# Fitting a nanobody to a pyridoxamine 5'-phosphate oxidase domain

A tryptophan caps a run of arginine, leucine and valine on one β-strand of the target, lending its broad aromatic ring to a site built mostly from strands and loops. The target is a putative pyridoxamine 5'-phosphate oxidase domain-containing protein from Nocardioidaceae, and the binder was a 118-residue nanobody. Every structure and outcome here was computed, and none was measured.

Target sequence: MTAALVAESARRSRVCWLSYAYDEAGDRVRVEGRLVWHLWHEDALVVLSCPGPAEQVLPGIDRTGRVEVTMRSKDTKGRLLTWTGMVEVVEVGTASWSGHVEALLGVRLNLPDVDAAREDWAEHGIIVRIRPLPAPVG

Starting nanobody: QVQLVETGGGLVQAGGSLRLSCATSGFTYSFYVMGWYRQAPGKERELVASITDDGDTNYADSVKGRFTISRDNAKNTISLEMNSLKPDDTAVYYCNIKPIGNDEYQNWGQGTQVTVSS

Folding the sequences together gives this model.
Amino acid sequence: MTAALVAESARRSRVCWLSYAYDEAGDRVRVEGRLVWHLWHEDALVVLSCPGPAEQVLPGIDRTGRVEVTMRSKDTKGRLLTWTGMVEVVEVGTASWSGHVEALLGVRLNLPDVDAAREDWAEHGIIVRIRPLPAPVG
Amino acid sequence: QVQLVETGGGLVQAGGSLRLSCATSGFTYSFYVMGWYRQAPGKERELVASITDDGDTNYADSVKGRFTISRDNAKNTISLEMNSLKPDDTAVYYCNIKPIGNDEYQNWGQGTQVTVSS
Repeated sequence: MTAALVAESARRSRVCWLSYAYDEAGDRVRVEGRLVWHLWHEDALVVLSCPGPAEQVLPGIDRTGRVEVTMRSKDTKGRLLTWTGMVEVVEVGTASWSGHVEALLGVRLNLPDVDAAREDWAEHGIIVRIRPLPAPVG
Repeated sequence: QVQLVETGGGLVQAGGSLRLSCATSGFTYSFYVMGWYRQAPGKERELVASITDDGDTNYADSVKGRFTISRDNAKNTISLEMNSLKPDDTAVYYCNIKPIGNDEYQNWGQGTQVTVSS
């Protein structure tokens, strides 16, 4: 799986499936094939998790280090591509947070109050960057 | 407030075809899944077909090859083409919309009856 194919597929799609695991209360919890919307931004897949009636929730995404990403590649007639990414949480209150919020707002449709969304995301949201890892050697 | 308006149900003979439509409005989701579910008397509601705003489709095994879901993004409308209908397809069909990644806020239409006579 080439980095160029991953980047092009992520850039040209709006949704993907995430699979990951995280620890909660002494248990290993698995999330399998969760459909999410994303943005490809600065060489990473950017995903927002925020509770509320209009947003998506990714339980434990801020407590996992790695995620398996599956997406549909338009360059390969819509075949599924699966790759592993490293998860990095964007820290609220930084310039990086502000930049990611504005990038996400740029693709966020049907939002009636952008300023309210900025406040809600900062108070209750999690933004992660998922960077592709090299393909495993077998 | 979210509204879903279903049309196209009715009575049809086995082997026949029918097309359902669902128009939606009033939602604030950026990315969402729309779909058709059905419920026959005495049975649980089951997924028939779904489609994302990216056009990814999913079908129940019982309808693959016979039913086709499609979407008109410009009008926030989905359709279900139902071909080769069988008496077992008789049910109330419901339109559904939900934001991607959040099942708590899904919305349902009123349902439309499809009856397939032998």

Numbering runs sequentially along each chain, without an antibody scheme. Each variant was built on the running best and compared with it.

## CDR1 and the outer loop positions

The starting nanobody could not be placed reliably on the target, so its residues had no dependable contacts. The first mutation was Tyr29 to Trp, in CDR1. Predicted binding was essentially unchanged, and with the placement still uncertain, the starting design was kept.

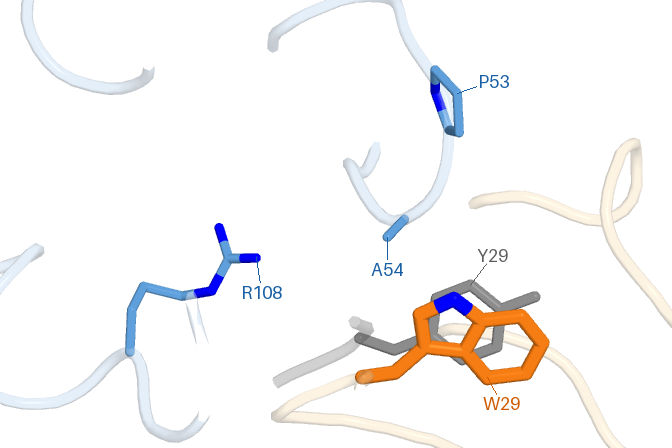
Tyr29 to Trp near target Pro53, Ala54 and Arg108, with the old side chain gray, the new one orange and target residues blue. The close-ups each come from a single predicted structure, whose polar contacts are dashed; the text follows the consensus of the predictions, so the two can differ.

Tyr105 to Trp enlarged an aromatic residue in CDR3, likewise without known partners. This variant came out behind in the prediction and was dropped. It had no settled position from which to read a reason.

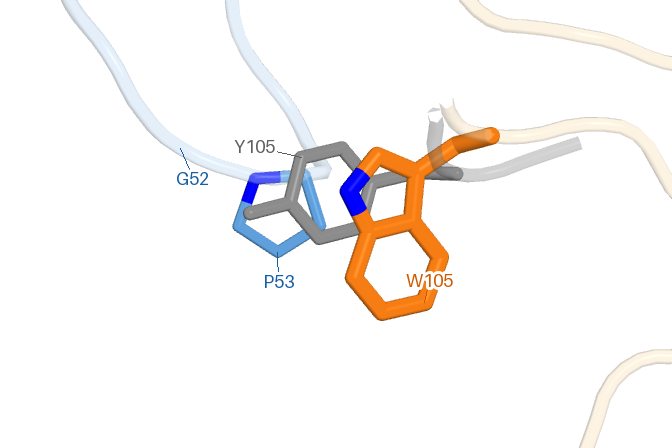
Tyr105 to Trp, with target Gly52 and Pro53.

Tyr29 to Phe and Ser30 to Val together stripped the hydroxyls from neighbouring CDR1 residues. The pair was predicted to diminish binding and was set aside. Docking remained uncertain, and neither mutation could be singled out.

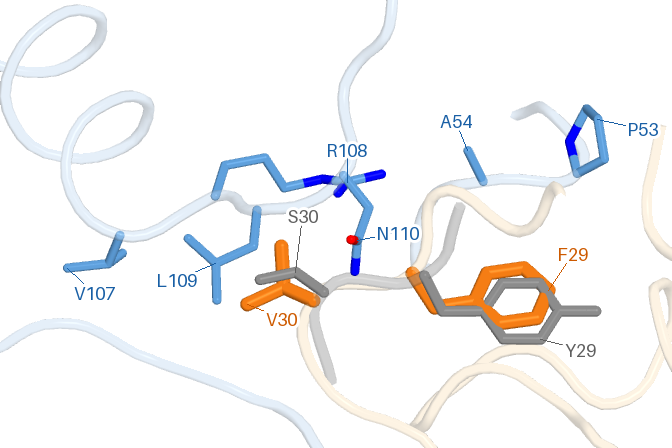
Tyr29 to Phe and Ser30 to Val, with target Pro53, Ala54 and Val107 through Asn110.

Ser30 to Asp was combined with Thr57 to Trp in CDR2, again with no established contacts to lose. The variant came out far ahead in the prediction and became the running best. Asp30 lay against the target's Arg108, Leu109 and Asn110, forming a salt bridge with Arg108 and hydrogen bonds to Asn110 and the backbone of Leu109 and Asn110. Trp57 made a backbone hydrogen bond to target Arg72. A carboxylate plausibly suited that cluster of hydrogen-bond donors, though the credit belonged to the pair.

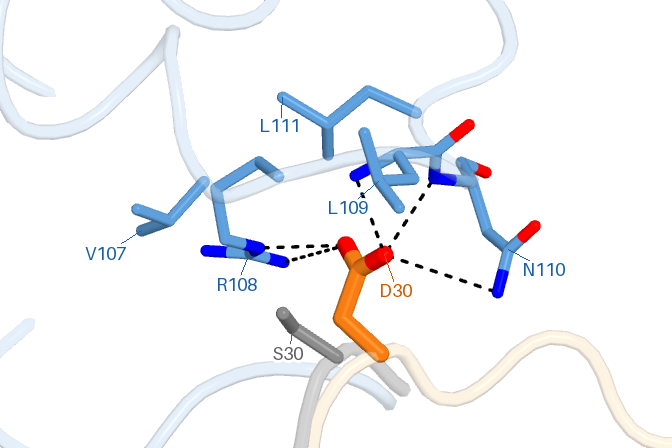
Ser30 to Asp, with target Val107 through Leu111.

## CDR2 beside Lys74

Asp54 to Lys reversed a CDR2 charge. The aspartate had rested against target Arg14 and engaged Lys74 through a salt bridge and a backbone hydrogen bond. The variant was predicted to bind far worse, and Asp54 stayed. The nanobody lost its defined placement, probably because a positive side chain now faced basic neighbours.

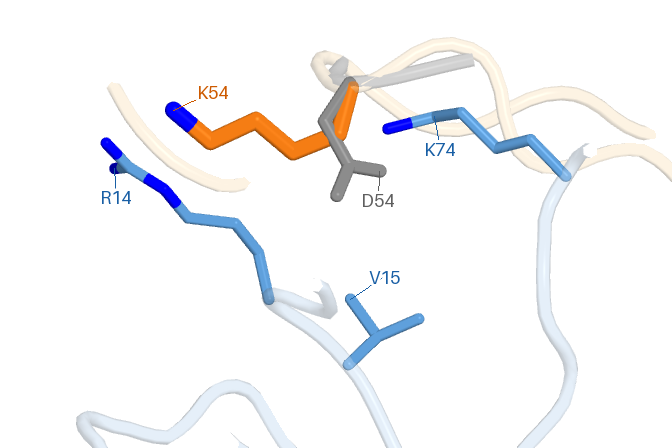
Asp54 to Lys laid onto the earlier design's pose, with target Arg14, Val15 and Lys74.

## CDR3 and the Gly52 loop

Tyr105 to Thr shrank a binder residue that leaned on the target's Gly52 and Pro53. It was predicted to boost binding and was carried forward. Thr105 had no lasting contact, but the binder's Asp103 gained a salt bridge with target Arg34, while Asp30 stopped packing against Leu109. Removing the ring may have let CDR3 settle differently, consistent with the earlier setback for tryptophan here.

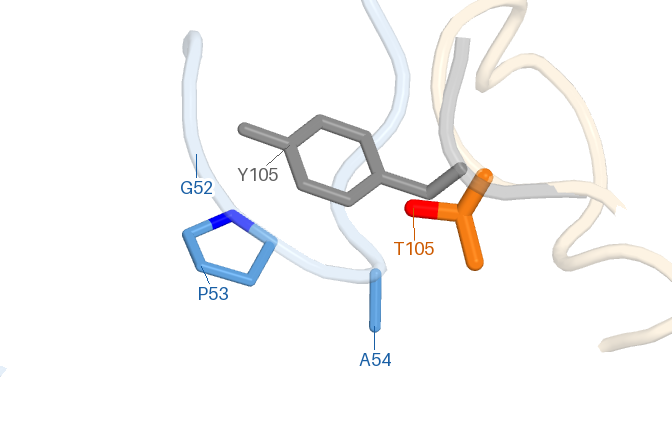
Tyr105 to Thr, with target Gly52, Pro53 and Ala54.

Asn102 to Leu replaced a CDR3 amide that hydrogen-bonded to the backbone of target Gly52 and Glu55. This fell far behind in the prediction and was discarded. Leucine found no stable partner, and the binder's Gly101 lost its backbone pairing with target Val57. A hydrocarbon of similar size apparently could not substitute for the polar group.

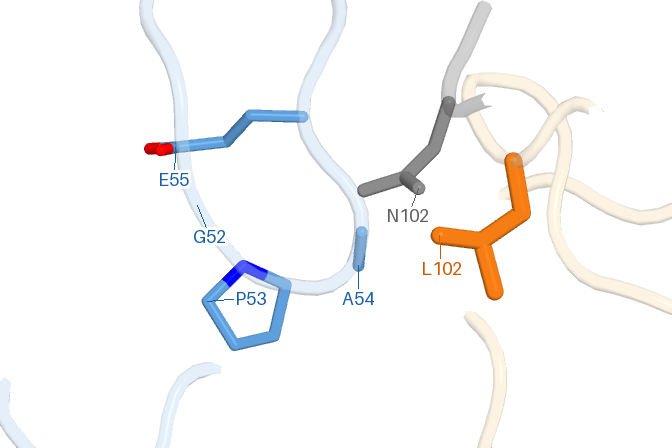
Asn102 to Leu, with target Gly52 through Glu55.

Asn102 to Ser put a shorter polar residue in place of the same amide. It was predicted to bind worse, so asparagine remained. Serine only grazed the target's Glu55 and Gln56, suggesting that the position needed reach as well as polarity.

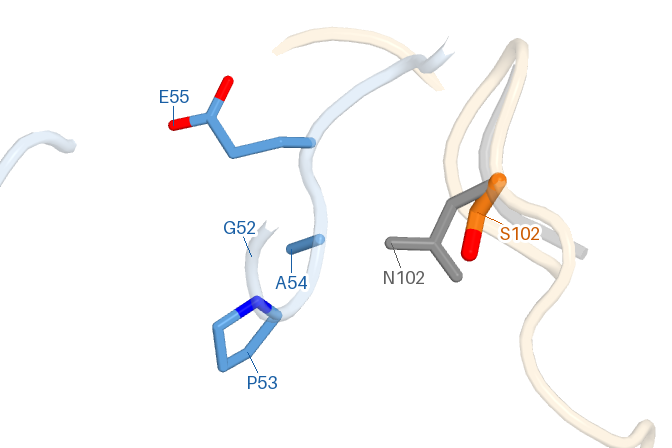
Asn102 to Ser, with target Gly52 through Glu55.

## The surfaces around Val15 and Trp37

Thr52 to Trp enlarged a CDR2 residue that sat against target Val15. The mutation was predicted to diminish binding and was not kept. Tryptophan touched both Val15 and Trp17, but the binder's Asp53 and Asp54 lost contacts with Arg14, and Asp56 came away from Val15. The ring probably displaced the rest of its loop.

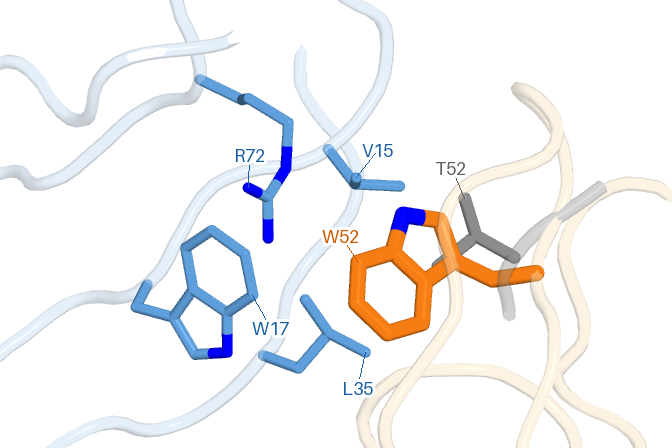
Thr52 to Trp, with target Val15, Trp17, Leu35 and Arg72.

Phe31 to Gly removed a CDR1 ring nestled among the target's Arg14, Trp37, Val107 and Arg108. The variant came out far behind in the prediction, and Phe31 was retained. Glycine merely brushed Leu109 and Asn110. The binder's Asp30 and Gly101 picked up other contacts, but Asp30 lost its Arg108 salt bridge. The ring seemed both to fill space and to hold its neighbour in position.

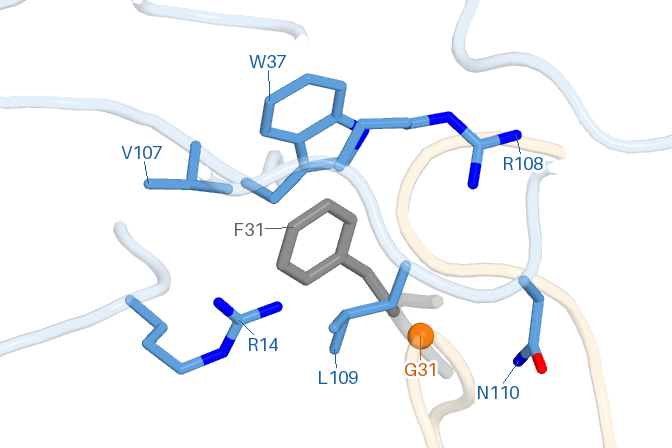
Phe31 to Gly, with target Arg14, Trp37 and Val107 through Asn110.

## Facing Arg14, Arg34 and Arg108

Asp54 to Pro came with Asp103 to His. In the running best, Asp54 touched target Arg14 and hydrogen-bonded to its backbone, while Asp103 paired with Arg34. Together the mutations were predicted to diminish binding sharply, and both were dropped. Pro54 skimmed Val15, and His103 touched and hydrogen-bonded to Arg34. The binder's Asp53 lost its Arg14 salt bridge, and Gly101 its backbone bonds to Arg34 and Val57. Either loop could have started the disruption.

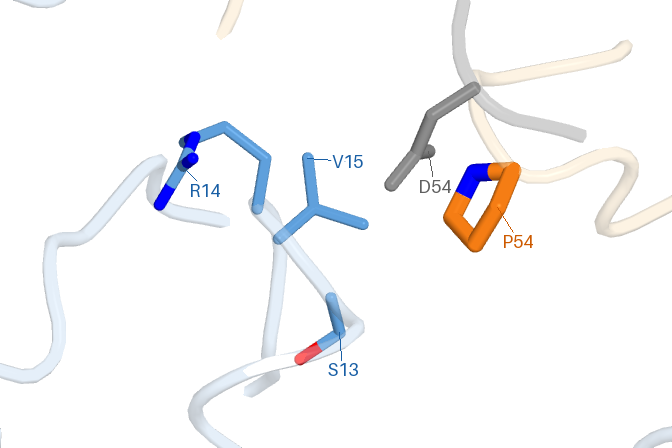
Asp54 to Pro, with target Ser13, Arg14 and Val15.

Asp30 to Gln and Pro99 to Gly altered the binder's link to the Arg108 loop and a CDR3 residue resting on target Ala54. This variant was predicted to bind far worse and went no further. It could no longer be docked reliably. Lost charge, a floppier CDR3 or both might have been responsible.

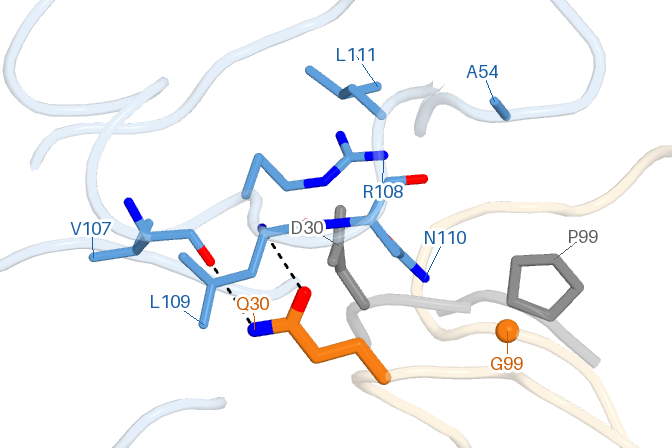
Asp30 to Gln and Pro99 to Gly, with target Ala54 and Val107 through Leu111.

Asp53 to Glu lengthened a CDR2 acid that formed a salt bridge with target Arg14. The prediction came out about level, leaving the running best in place. Glu53 held no consistent contact, so that particular bridge appeared to contribute little.

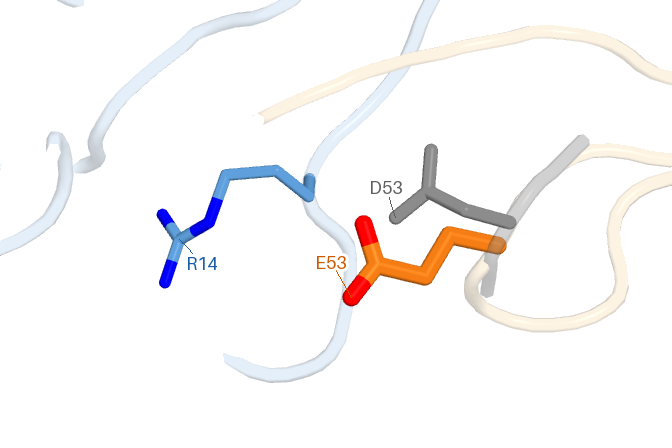
Asp53 to Glu, with target Arg14.

Asp103 to Arg reversed the charge of the binder residue paired with target Arg34. It was predicted to bind worse and was rejected. The new arginine made no persistent contact, as might be expected when attraction gives way to repulsion.

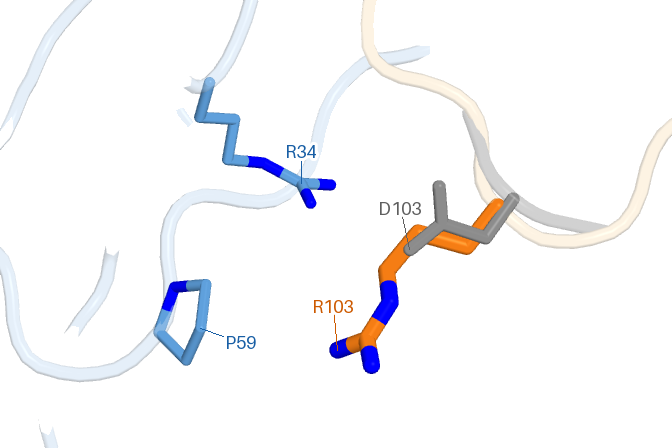
Asp103 to Arg, with target Arg34 and Pro59.

Asp54 to Ser and Asp103 to Gln neutralized the binder's acids facing Arg14 and Arg34. The pair came out behind in the prediction and was not adopted. Ser54 lightly touched target Val15, and Gln103 lay against Arg34 without a salt bridge. The binder's Asp56 also lost packing against Arg72, and Gly101 its bond to Arg34. Neutral polar groups seemed a poorer match, though the two effects could not be separated.

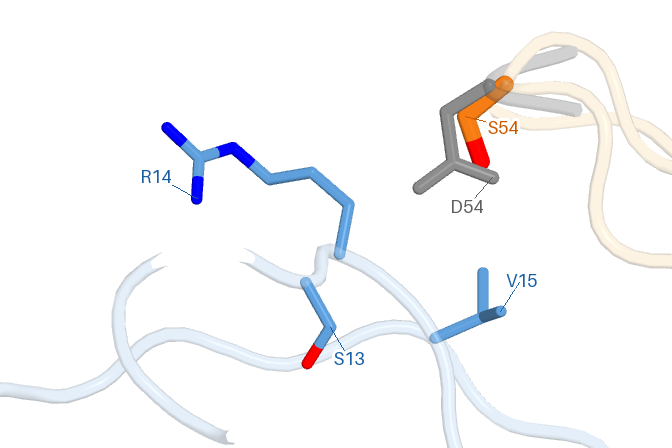
Asp54 to Ser, with target Ser13, Arg14 and Val15.

## CDR2 over Trp17

Asp56 to Thr changed a binder residue that lay across the target's Val15, Trp17 and Arg72 and formed a salt bridge with the arginine. The mutation was predicted to boost binding, making this the running best. Threonine kept the packing without the bridge, and the binder's Asn58 gained contact with Trp17. A neutral, branched side chain probably suited this largely nonpolar patch better than a charge did.

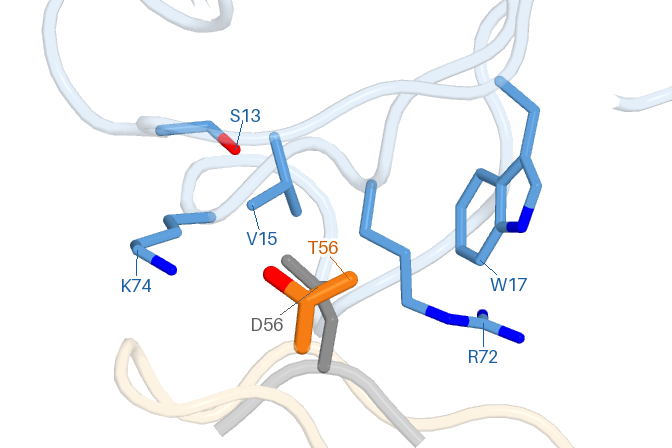
Asp56 to Thr, with target Ser13, Val15, Trp17, Arg72 and Lys74.

## The Arg108 loop and the Arg34 strand

Asp30 to Trp and Gly101 to Leu added bulk to CDR1 and CDR3. Asp30 had gripped the target's Arg108 loop, and Gly101 had bonded through its backbone to Arg34 and Val57. The variant was predicted to bind far worse and was discarded. No dependable binding position remained. Crowding or lost hydrogen bonds at either site could have been the cause.

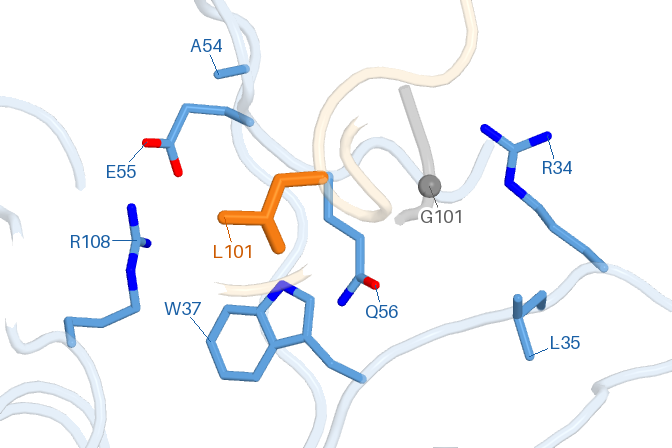
Gly101 to Leu laid onto the earlier design's pose, with target Arg34, Leu35, Trp37, Ala54 through Gln56 and Arg108.

Asp30 to Ile changed that same CDR1 link to Arg108, Leu109 and Asn110 on its own. It came out behind in the prediction, so aspartate stayed. Isoleucine made only glancing contact with target Arg108. This isolated result supported a role for the carboxylate and fitted the earlier pairs that removed it.

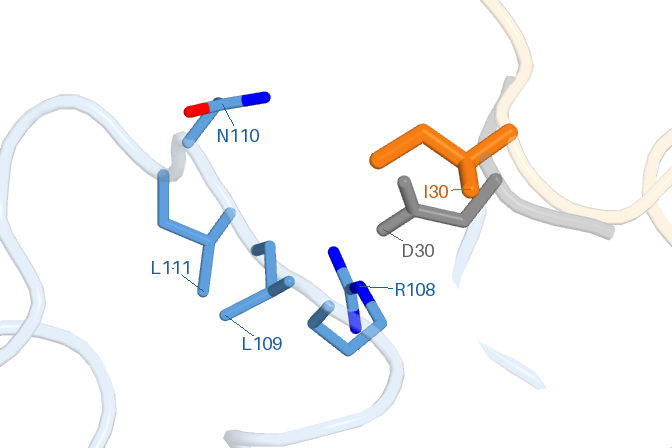
Asp30 to Ile, with target Arg108 through Leu111.

## The whole interface

The best design overall carried Ser30 to Asp, Asp56 to Thr, Thr57 to Trp and Tyr105 to Thr. It was predicted to bind far better than the starting nanobody, with a confidently modelled interface.

Final nanobody: QVQLVETGGGLVQAGGSLRLSCATSGFTYDFYVMGWYRQAPGKERELVASITDDGTWNYADSVKGRFTISRDNAKNTISLEMNSLKPDDTAVYYCNIKPIGNDETQNWGQGTQVTVSS

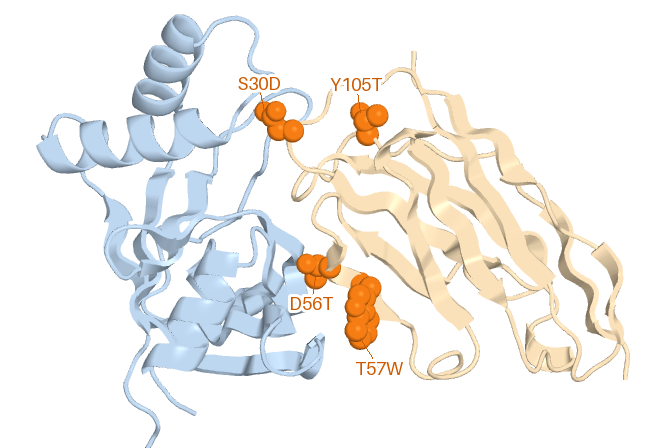
The final complex, with the target pale blue, the binder pale orange and side chains that differ from the start as orange spheres.

The predictions favored a binder with aspartate at 30 to meet the target's Arg108 loop, beside a phenylalanine at 31 against Trp37. In CDR3, they favored asparagine at 102 for the target's loop backbone and aspartate at 103 for Arg34. Gly101 supplied backbone bonds, although it was never changed alone, and the untested Ile100 covered target Leu35 through Trp37. In CDR2, they favored aspartate at 54 near Arg14 and compact threonines at 52 and 56 over Val15. Trp57 touched Arg72, but its own contribution remained unknown.

The predictions argued against positive charges at binder positions 54 and 103, large rings at 52 and 105, nonpolar replacements at 30 and 102, and an empty space at 31. Acids were favored selectively, since the salt bridges from positions 53 and 56 could be given up at no predicted cost.